A glutamate on one of the target's helices lay at the middle of this acidic site, within reach of both antibody chains. The target was a MerR family transcriptional regulator from Flavobacteriales, possibly a single domain of it, and the binder was an antibody Fv.

Target sequence: MDTQELIIVEVFCETYQIEMTLFQDLEEFGLIETITQNNTKYIYENELSKIQKILRLQSDLNINNEGIEVVLELLNKIDNLHQEVRYLKNRLDLYE

Starting Fv: VH: EVQLQESGPSLVKPSQTLSLTCSVTGDPFFSGQKSWIRKFPGNKLEYMGYIDRFDKTYYHPSLKSRISITRDTSKNQYYLQLNSVTTEDTATYYCASYPKSVWGAGTTVTVSS VL: DIVLTQSPATLSVTPGDSVSLSCRASQSVTKSLHWYQQKSHESPRLLIKYASTLMSGIPSRFSGSGSGTDFTLSINSVETEDFGMYFCQQRWDKPYTFGGGTKLEIK

The predicted pose of the binder on its target:
Amino acid sequence: MDTQELIIVEVFCETYQIEMTLFQDLEEFGLIETITQNNTKYIYENELSKIQKILRLQSDLNINNEGIEVVLELLNKIDNLHQEVRYLKNRLDLYE
Amino acid sequence: EVQLQESGPSLVKPSQTLSLTCSVTGDPFFSGQKSWIRKFPGNKLEYMGYIDRFDKTYYHPSLKSRISITRDTSKNQYYLQLNSVTTEDTATYYCASYPKSVWGAGTTVTVSS
Amino acid sequence: DIVLTQSPATLSVTPGDSVSLSCRASQSVTKSLHWYQQKSHESPRLLIKYASTLMSGIPSRFSGSGSGTDFTLSINSVETEDFGMYFCQQRWDKPYTFGGGTKLEIK
């Protein structure tokens, strides 16, 4: 069963005491993906970990949204490089 | 100091494709939503769509069958392509960067025989 | 689509007057309502973000208020440089939409 669970943005923001305008700025930077149905905004539950990390970068490290875009891109590049290193190590193990 | 500048033809014939370029300076990371917005005669504004640094696009539903927004990372440019134009597509076209809401000067495109 | 209705369509005033421009949404946009100024031969300029946040470099005589469906842009003591078109935009729900505009002109 491949269903994506949805969380109401207003409930999420109330739960984590986040201003809605801050959330909307993150959306406009492309950092958060939302769906709107019947004038209600939702986020995917599997994005919660990413969203919480973004909020910590912003609030704990005082990184502006432009900086968060760069941090997330760099983290993604590092992850891709780690996956490529793992792939290459697996190929080398075949020749040992 | 993000700056945007539109370029392209000022006259396009009906049924042809309208192609516009937005040149972006002062934004080496292509931050945020790079948008196209048009202003019709009579001062009606329409948000057409955007592309972001992750190549995610959004298109206005009424344009979805004929619009394409793309970018070239090596040139720090993004493009509007609007197929099968009619006289109703006559407008001033703006490129804009959100959320800072920096707009180009606009380019007027007339669609006529 | 969320329809934004701006009123009045035209507002004629003398420099020094204080004015209010209205924007009404067909359904709630929360505070996701933004105000633009467009002078002749210029591109639109963002004045107010999220209903009430004054953008950097915009004179303090501009202010915004409202939430949900009813929004107001106020200009305290209009100056000659303020004449032009004013648009509201909602960015709560796609497609993002603009109001029809209010023309602020000299009496």

All structures and changes in binding described here were computed, and none was checked by measurement. Binder residues carry HC (heavy chain) or LC (light chain) and are numbered sequentially along each chain; residues without a prefix belong to the target.

At the start, that central glutamate, Glu28, formed a salt bridge with LC Arg91. On one side of it, the heavy chain met the helix bearing Glu66, Glu69 and Glu73. On the other, LC Tyr50 lay against Thr21, Gln24 and Asp25, and LC Trp92 against Gln24 and Lys41. Each mutant was built on the running best and compared with it.

HC p.Ser31Tyr / LC p.Trp92Tyr came out behind in the prediction. In CDR-H1, the tyrosine traded serine's hydrogen bond to Glu69 for packing, and the nearby salt bridge from HC Arg53 to Glu73 disappeared. In CDR-L3, the smaller ring kept none of tryptophan's hold on Gln24, Asn39 and Lys41. Either substitution could have been responsible.

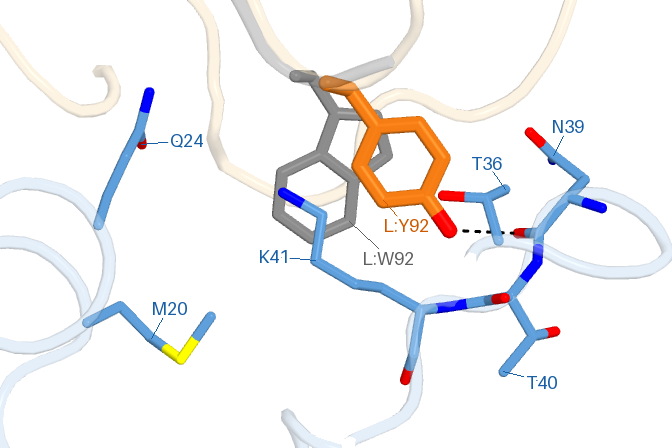
LC p.Trp92Tyr beside Gln24, Asn39 and Lys41, with the old side chain gray, the new one orange and target residues blue. These views use one predicted model apiece and draw its polar contacts as dashes; only those that persist from model to model count as bonds in the text.

LC p.Ser32Asn / LC p.Asp93Asn left predicted binding unchanged. LC Asn32 hydrogen-bonded to Gln24, which serine had only grazed, and LC Asn93 added hydrogen bonds to Thr36 and Asn39. The loss of a salt bridge between LC Lys49 and Asp25 may have offset them.

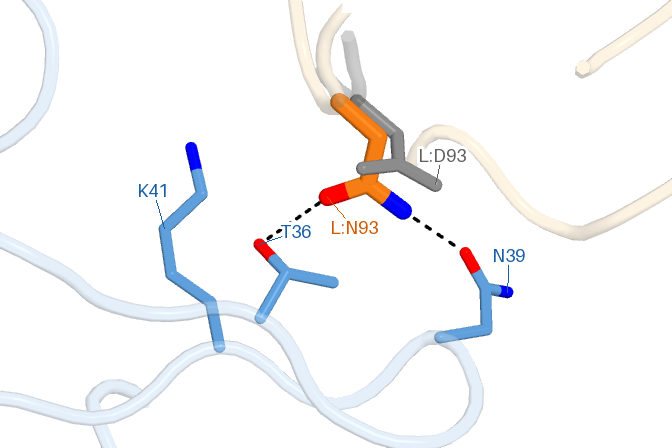
LC p.Asp93Asn near Thr36, Asn39 and Lys41.

HC p.Arg53Lys was predicted to be neutral. Like arginine, lysine at this CDR-H2 position packed against Glu69 and paired with Glu73, suggesting that either long, positive side chain would serve.

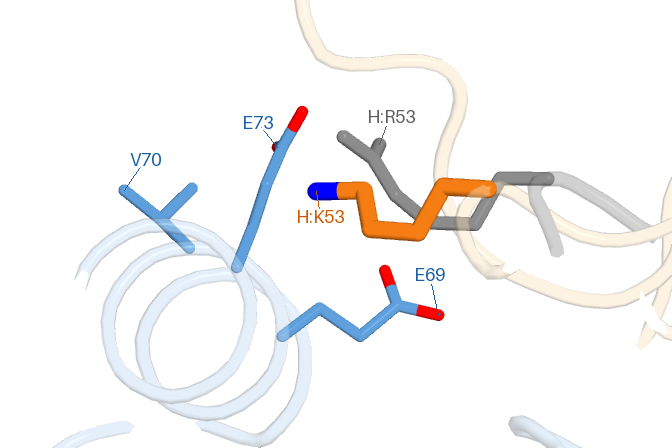
HC p.Arg53Lys facing Glu69, Val70 and Glu73.

HC p.Lys34His / HC p.Lys100Pro / LC p.Met55Glu / LC p.Asp93Ser was expected to hurt. The mutant could not be placed reliably on the target, so its contacts were unknown. HC Lys34 and LC Met55 had made no lasting contact, whereas LC Asp93 had rested on Thr36 and HC Lys100 had paired with Glu66. Losing that charge and constraining CDR-H3 with proline was one plausible cause.

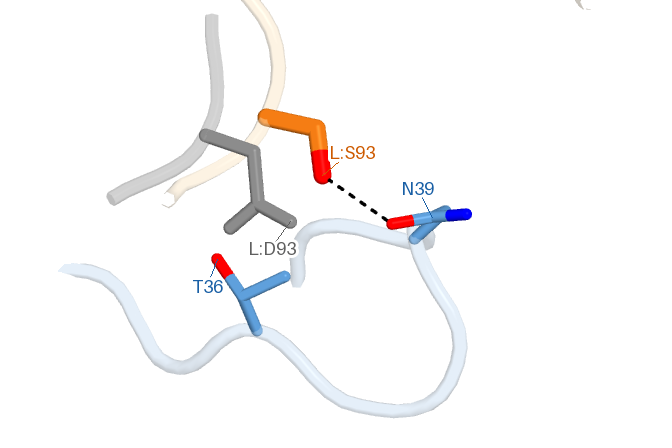
LC p.Asp93Ser next to Thr36 and Asn39.

HC p.Ser31His / HC p.Gly32Asn / LC p.Arg91Asn / LC p.Trp92Tyr brought a large predicted loss, again without a trustworthy binding mode. The replaced residues had bonded to Glu69, paired with Glu28 and packed against Lys41, so both chains' footholds were probably disturbed at once.

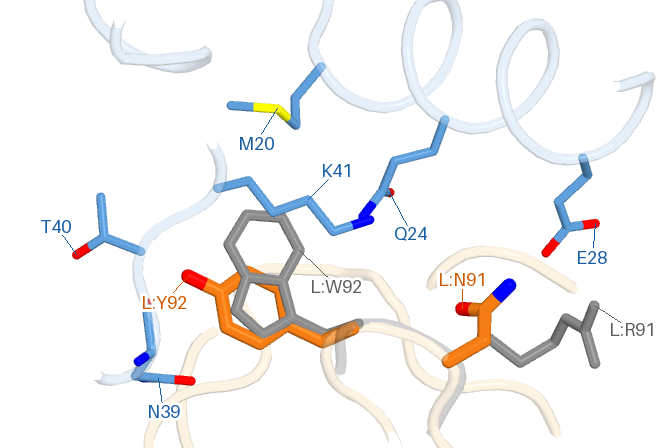
LC p.Trp92Tyr and LC p.Arg91Asn, overlaid on the earlier design's pose, near Gln24, Glu28 and Lys41.

HC p.Asp52Leu / LC p.Tyr50Trp came out about level in the prediction. Leucine settled against Gly30, which aspartate had scarcely reached. In CDR-L2, tryptophan stayed on Thr21 but hydrogen-bonded to Gln24 instead of Asp25, apparently an even trade overall.

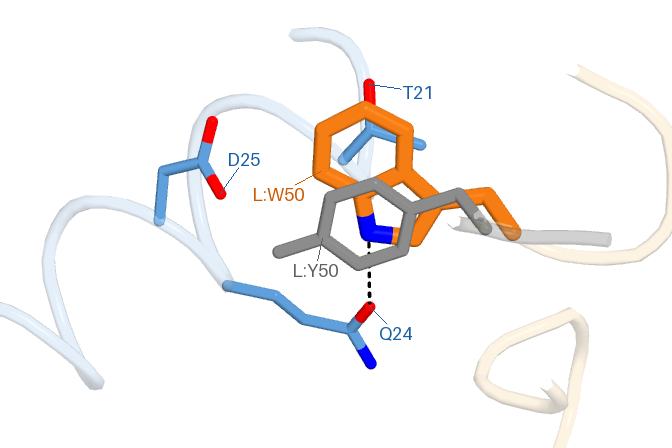
LC p.Tyr50Trp against Thr21, Gln24 and Asp25.

With LC p.Ser28His / LC p.Ser32Tyr in CDR-L1, predicted binding was essentially unchanged. LC His28 kept the bond to Asn39, which used its backbone. LC Tyr32 covered Met20 and Gln24, but LC Trp92 lost Gln24, so one ring seemed merely to take over from another.

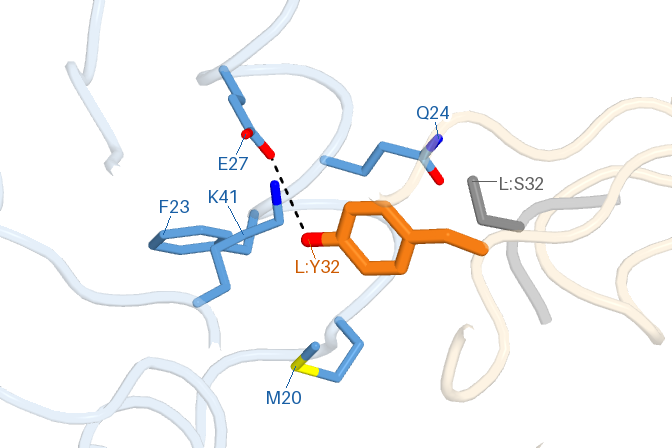
LC p.Ser32Tyr beside Met20 and Gln24.

HC p.Asp52His / LC p.Trp92Arg was predicted to destabilize the complex. Histidine gained packing on Phe29 and Gly30. Arginine found a salt bridge with Glu10, but gave up tryptophan's packing and brought positive charge close to Lys41. That may have outweighed the gains, as may the lost bonds from HC Ser31 to Glu69 and LC Lys49 to Asp25.

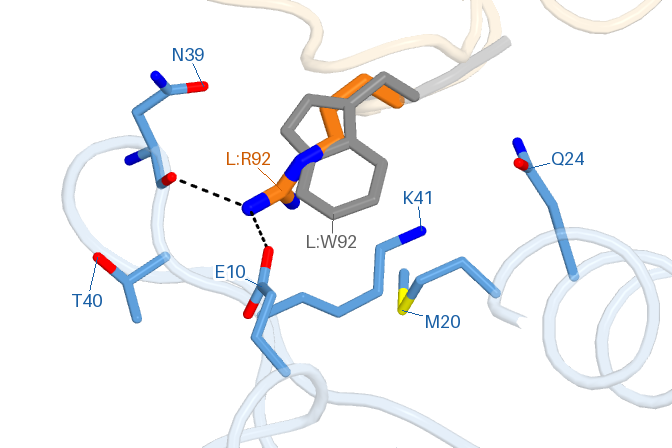
LC p.Trp92Arg near Glu10, Asn39 and Lys41.

LC p.Tyr50Met was expected to help, and it became the running best. Methionine dropped tyrosine's contacts with Asp25 and packed against Met20, Thr21 and Gln24. Meanwhile LC His34 gained a hydrogen bond to Gln24 and HC Pro99 reached Asp25. The flexible, nonpolar side chain may have let its neighbors sit closer to this helix.

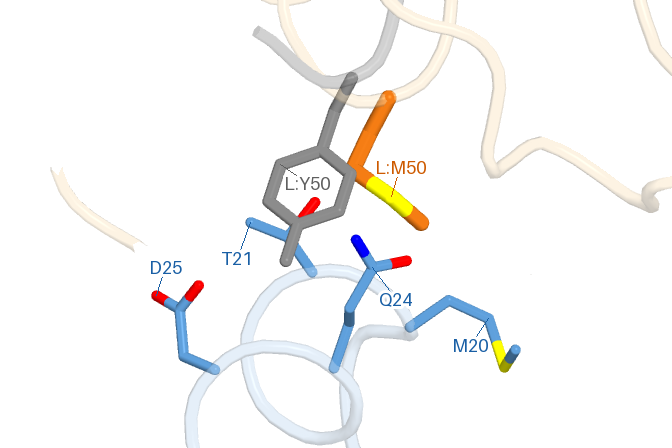
LC p.Tyr50Met against Met20, Thr21, Gln24 and Asp25.

Predicted binding was reduced by HC p.Pro99Gly / LC p.Met50Glu. Proline had lain against Asp25, Glu28 and Phe29, while glycine only brushed Phe29. Glutamate lost methionine's packing and put a negative charge near Glu28. Poorer packing and repulsion could both have contributed.

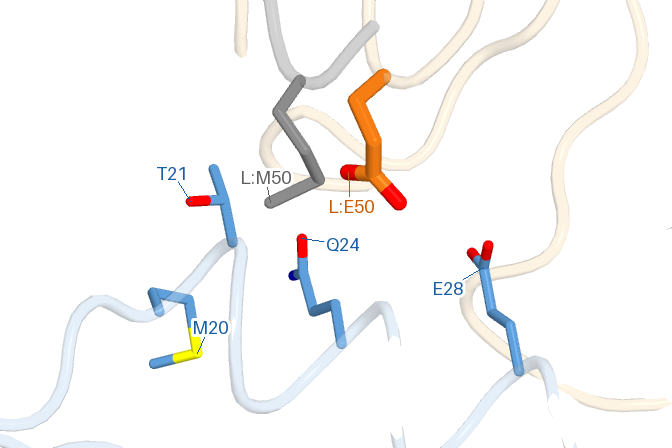
LC p.Met50Glu near Met20, Thr21, Gln24 and Glu28.

HC p.Arg53Asp / HC p.Pro99Tyr / LC p.Met50Gln / LC p.Arg91Lys fell far behind in the prediction and yielded no dependable pose. It reversed the charge that had faced Glu73, changed the partner of Glu28 and altered the packing residues around the central helix. Repulsion from the aspartate was plausible, but no substitution could be singled out.

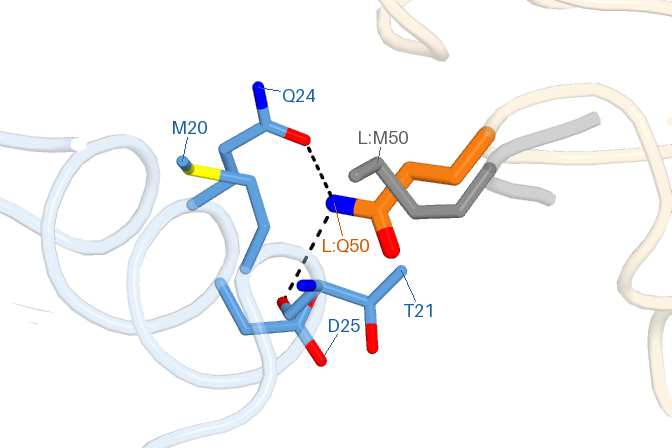
LC p.Met50Gln beside Met20, Thr21, Gln24 and Asp25.

HC p.Ser31Tyr / HC p.Gln33Asn / HC p.Arg53Asn / LC p.Ser28Arg gave a predicted loss. HC Tyr31 packed on Val70 instead of bonding to Glu69, and the shorter HC Asn33 no longer packed on Glu28. HC Asn53 hydrogen-bonded to Glu69 but lost the salt bridge with Glu73. A new bridge from LC Arg28 to Glu10 apparently did not compensate.

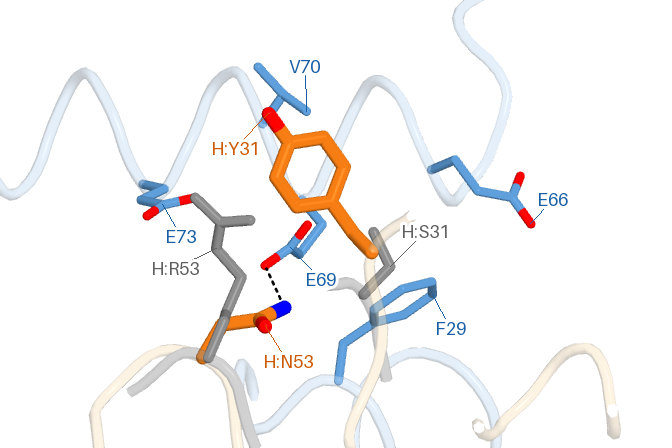
HC p.Ser31Tyr and HC p.Arg53Asn facing Glu69, Val70 and Glu73.

HC p.Lys56Glu / HC p.Tyr98Val / HC p.Lys100Tyr / LC p.Trp92Phe was expected to hurt badly. None of the new HC residues held the target steadily, and the salt bridge to Glu66 was gone. Phenylalanine stayed on Lys41 but shifted from Glu10 and Met20 toward Thr36 and Asn39. Removing lysines opposite so acidic a surface probably added to the cost.

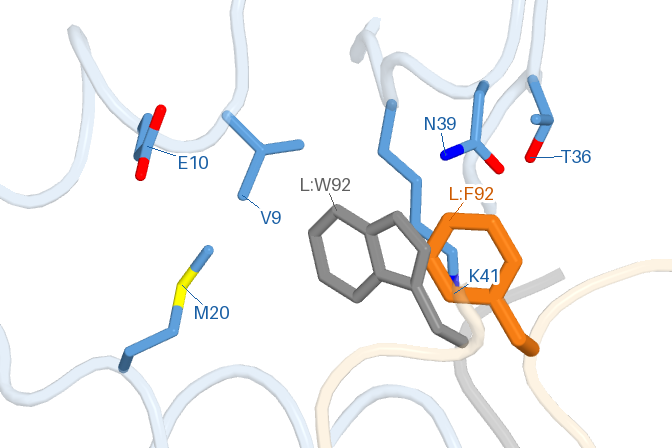
LC p.Trp92Phe among Glu10, Met20, Thr36, Asn39 and Lys41.

HC p.Gln33Arg / LC p.Thr30Arg was predicted to stabilize the complex, and both substitutions were carried forward. HC Arg33 kept glutamine's contacts with Glu28 and added a hydrogen bond to the Glu27 backbone. Where threonine had hardly reached the target, LC Arg30 formed a salt bridge with Glu10 and bonded to the Asn39 backbone. Arginine's reach and charge seemed to suit both spots, though their shares could not be separated.

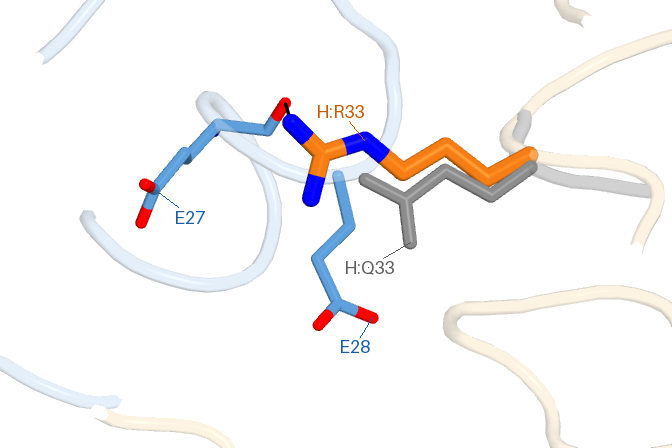
HC p.Gln33Arg beside Glu27 and Glu28.

HC p.Arg53Lys, tried on this new background, made no appreciable difference to predicted binding. The salt bridge with Glu73 survived, again pointing to charge as the useful feature.

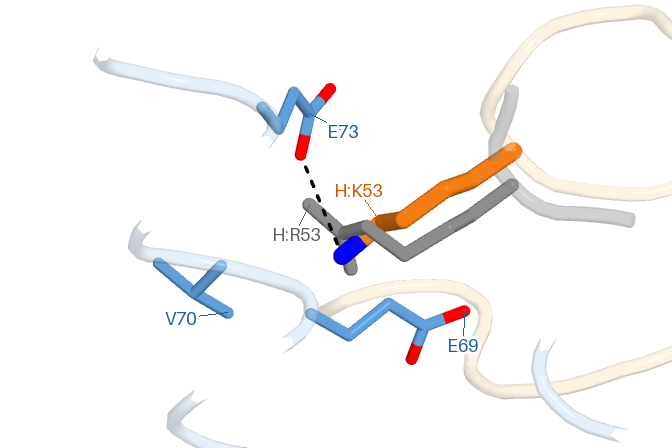
HC p.Arg53Lys near Glu69, Val70 and Glu73.

HC p.Asp52Arg / HC p.Pro99Asn / LC p.Lys31Ser / LC p.Met50Tyr came out ahead in the prediction and became the running best. HC Arg52 packed on Gly30 and paired with Glu33, while neighboring HC Arg53 added a salt bridge to Glu69. HC Asn99 retained only Phe29, and LC Ser31, like the lysine before it, made no steady contact. The restored LC Tyr50 regained its hydrogen bond to Asp25. The new charge pairs offered a likely explanation, but no substitution was isolated, and the reversal need not itself have helped.

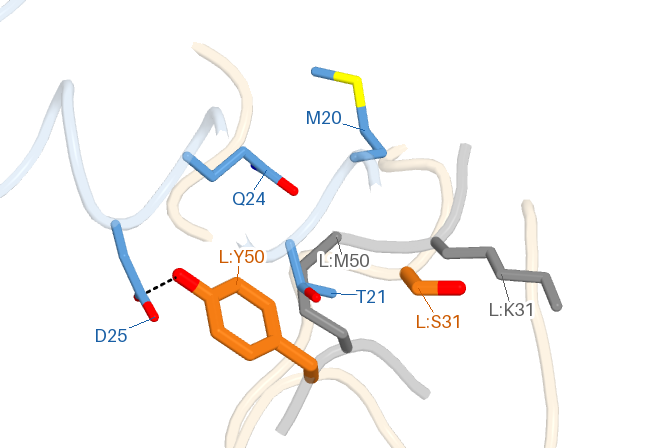
LC p.Met50Tyr and LC p.Lys31Ser near Thr21, Gln24 and Asp25.

HC p.Phe29Tyr / LC p.Asp93Ser produced neither a predicted gain nor a loss. Tyrosine packed on Val70 as phenylalanine had. Serine largely let go of Thr36, and HC Ser31 lost its bond to Glu69, at no evident net cost.

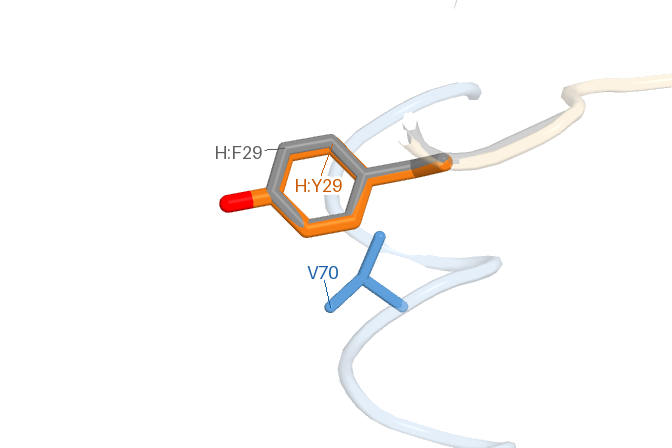
HC p.Phe29Tyr against Val70.

LC p.Arg30Gln / LC p.Trp92Asp sharply reduced predicted binding. Glutamine lost the salt bridge to Glu10 and the bond to Asn39. Aspartate barely reached Lys41, whereas tryptophan had spanned Glu10, Met20, Gln24 and Lys41. HC Arg33 also lost a salt bridge with Glu28, suggesting that the disruption spread across the interface.

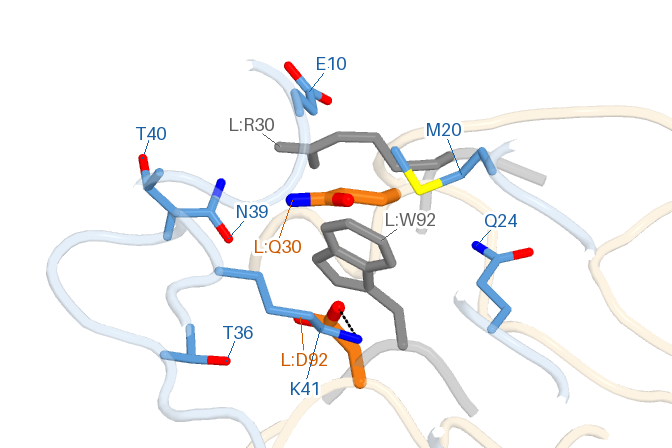
LC p.Trp92Asp and LC p.Arg30Gln near Glu10, Met20, Asn39 and Lys41.

The best design overall carried HC p.Gln33Arg / HC p.Asp52Arg / HC p.Pro99Asn / LC p.Thr30Arg / LC p.Lys31Ser, with LC Tyr50 back in place. It came out far ahead of the start in the prediction, with a confidently modelled interface.

Its sequence: VH: EVQLQESGPSLVKPSQTLSLTCSVTGDPFFSGRKSWIRKFPGNKLEYMGYIRRFDKTYYHPSLKSRISITRDTSKNQYYLQLNSVTTEDTATYYCASYNKSVWGAGTTVTVSS VL: DIVLTQSPATLSVTPGDSVSLSCRASQSVRSSLHWYQQKSHESPRLLIKYASTLMSGIPSRFSGSGSGTDFTLSINSVETEDFGMYFCQQRWDKPYTFGGGTKLEIK

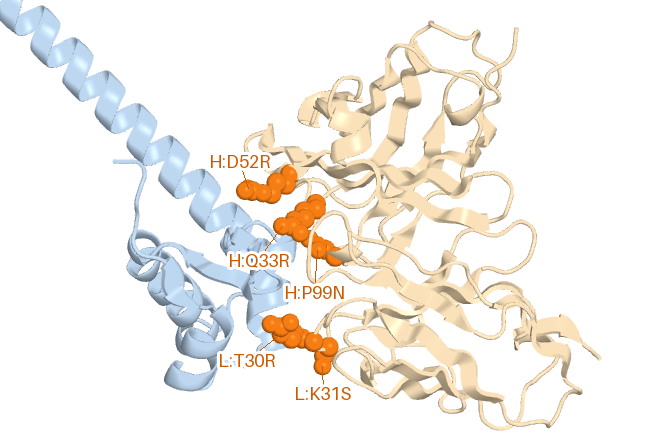
The whole final complex, with the target pale blue, the binder pale orange and side chains that differ from the start as orange spheres.

Overall, the predictions favored long, positive side chains aimed at the target's glutamates: HC Arg33 and LC Arg91 at Glu28, HC Arg52 at Glu33, HC Lys100 at Glu66, LC Arg30 at Glu10, and arginine or lysine at HC 53 for Glu73. They also favored LC Trp92 over the patch around Met20, Gln24 and Lys41, and the small HC Ser31 beside Glu69. Every mutant replacing either fell behind, although always with other substitutions present. LC 50 accepted methionine or an aromatic ring against Thr21, HC 29 took either phenylalanine or tyrosine on Val70, and LC 93 appeared tolerant. The predictions argued against placing acidic side chains near the glutamates, removing the positive charges paired with them, or trading the tryptophan's broad packing for a charged residue.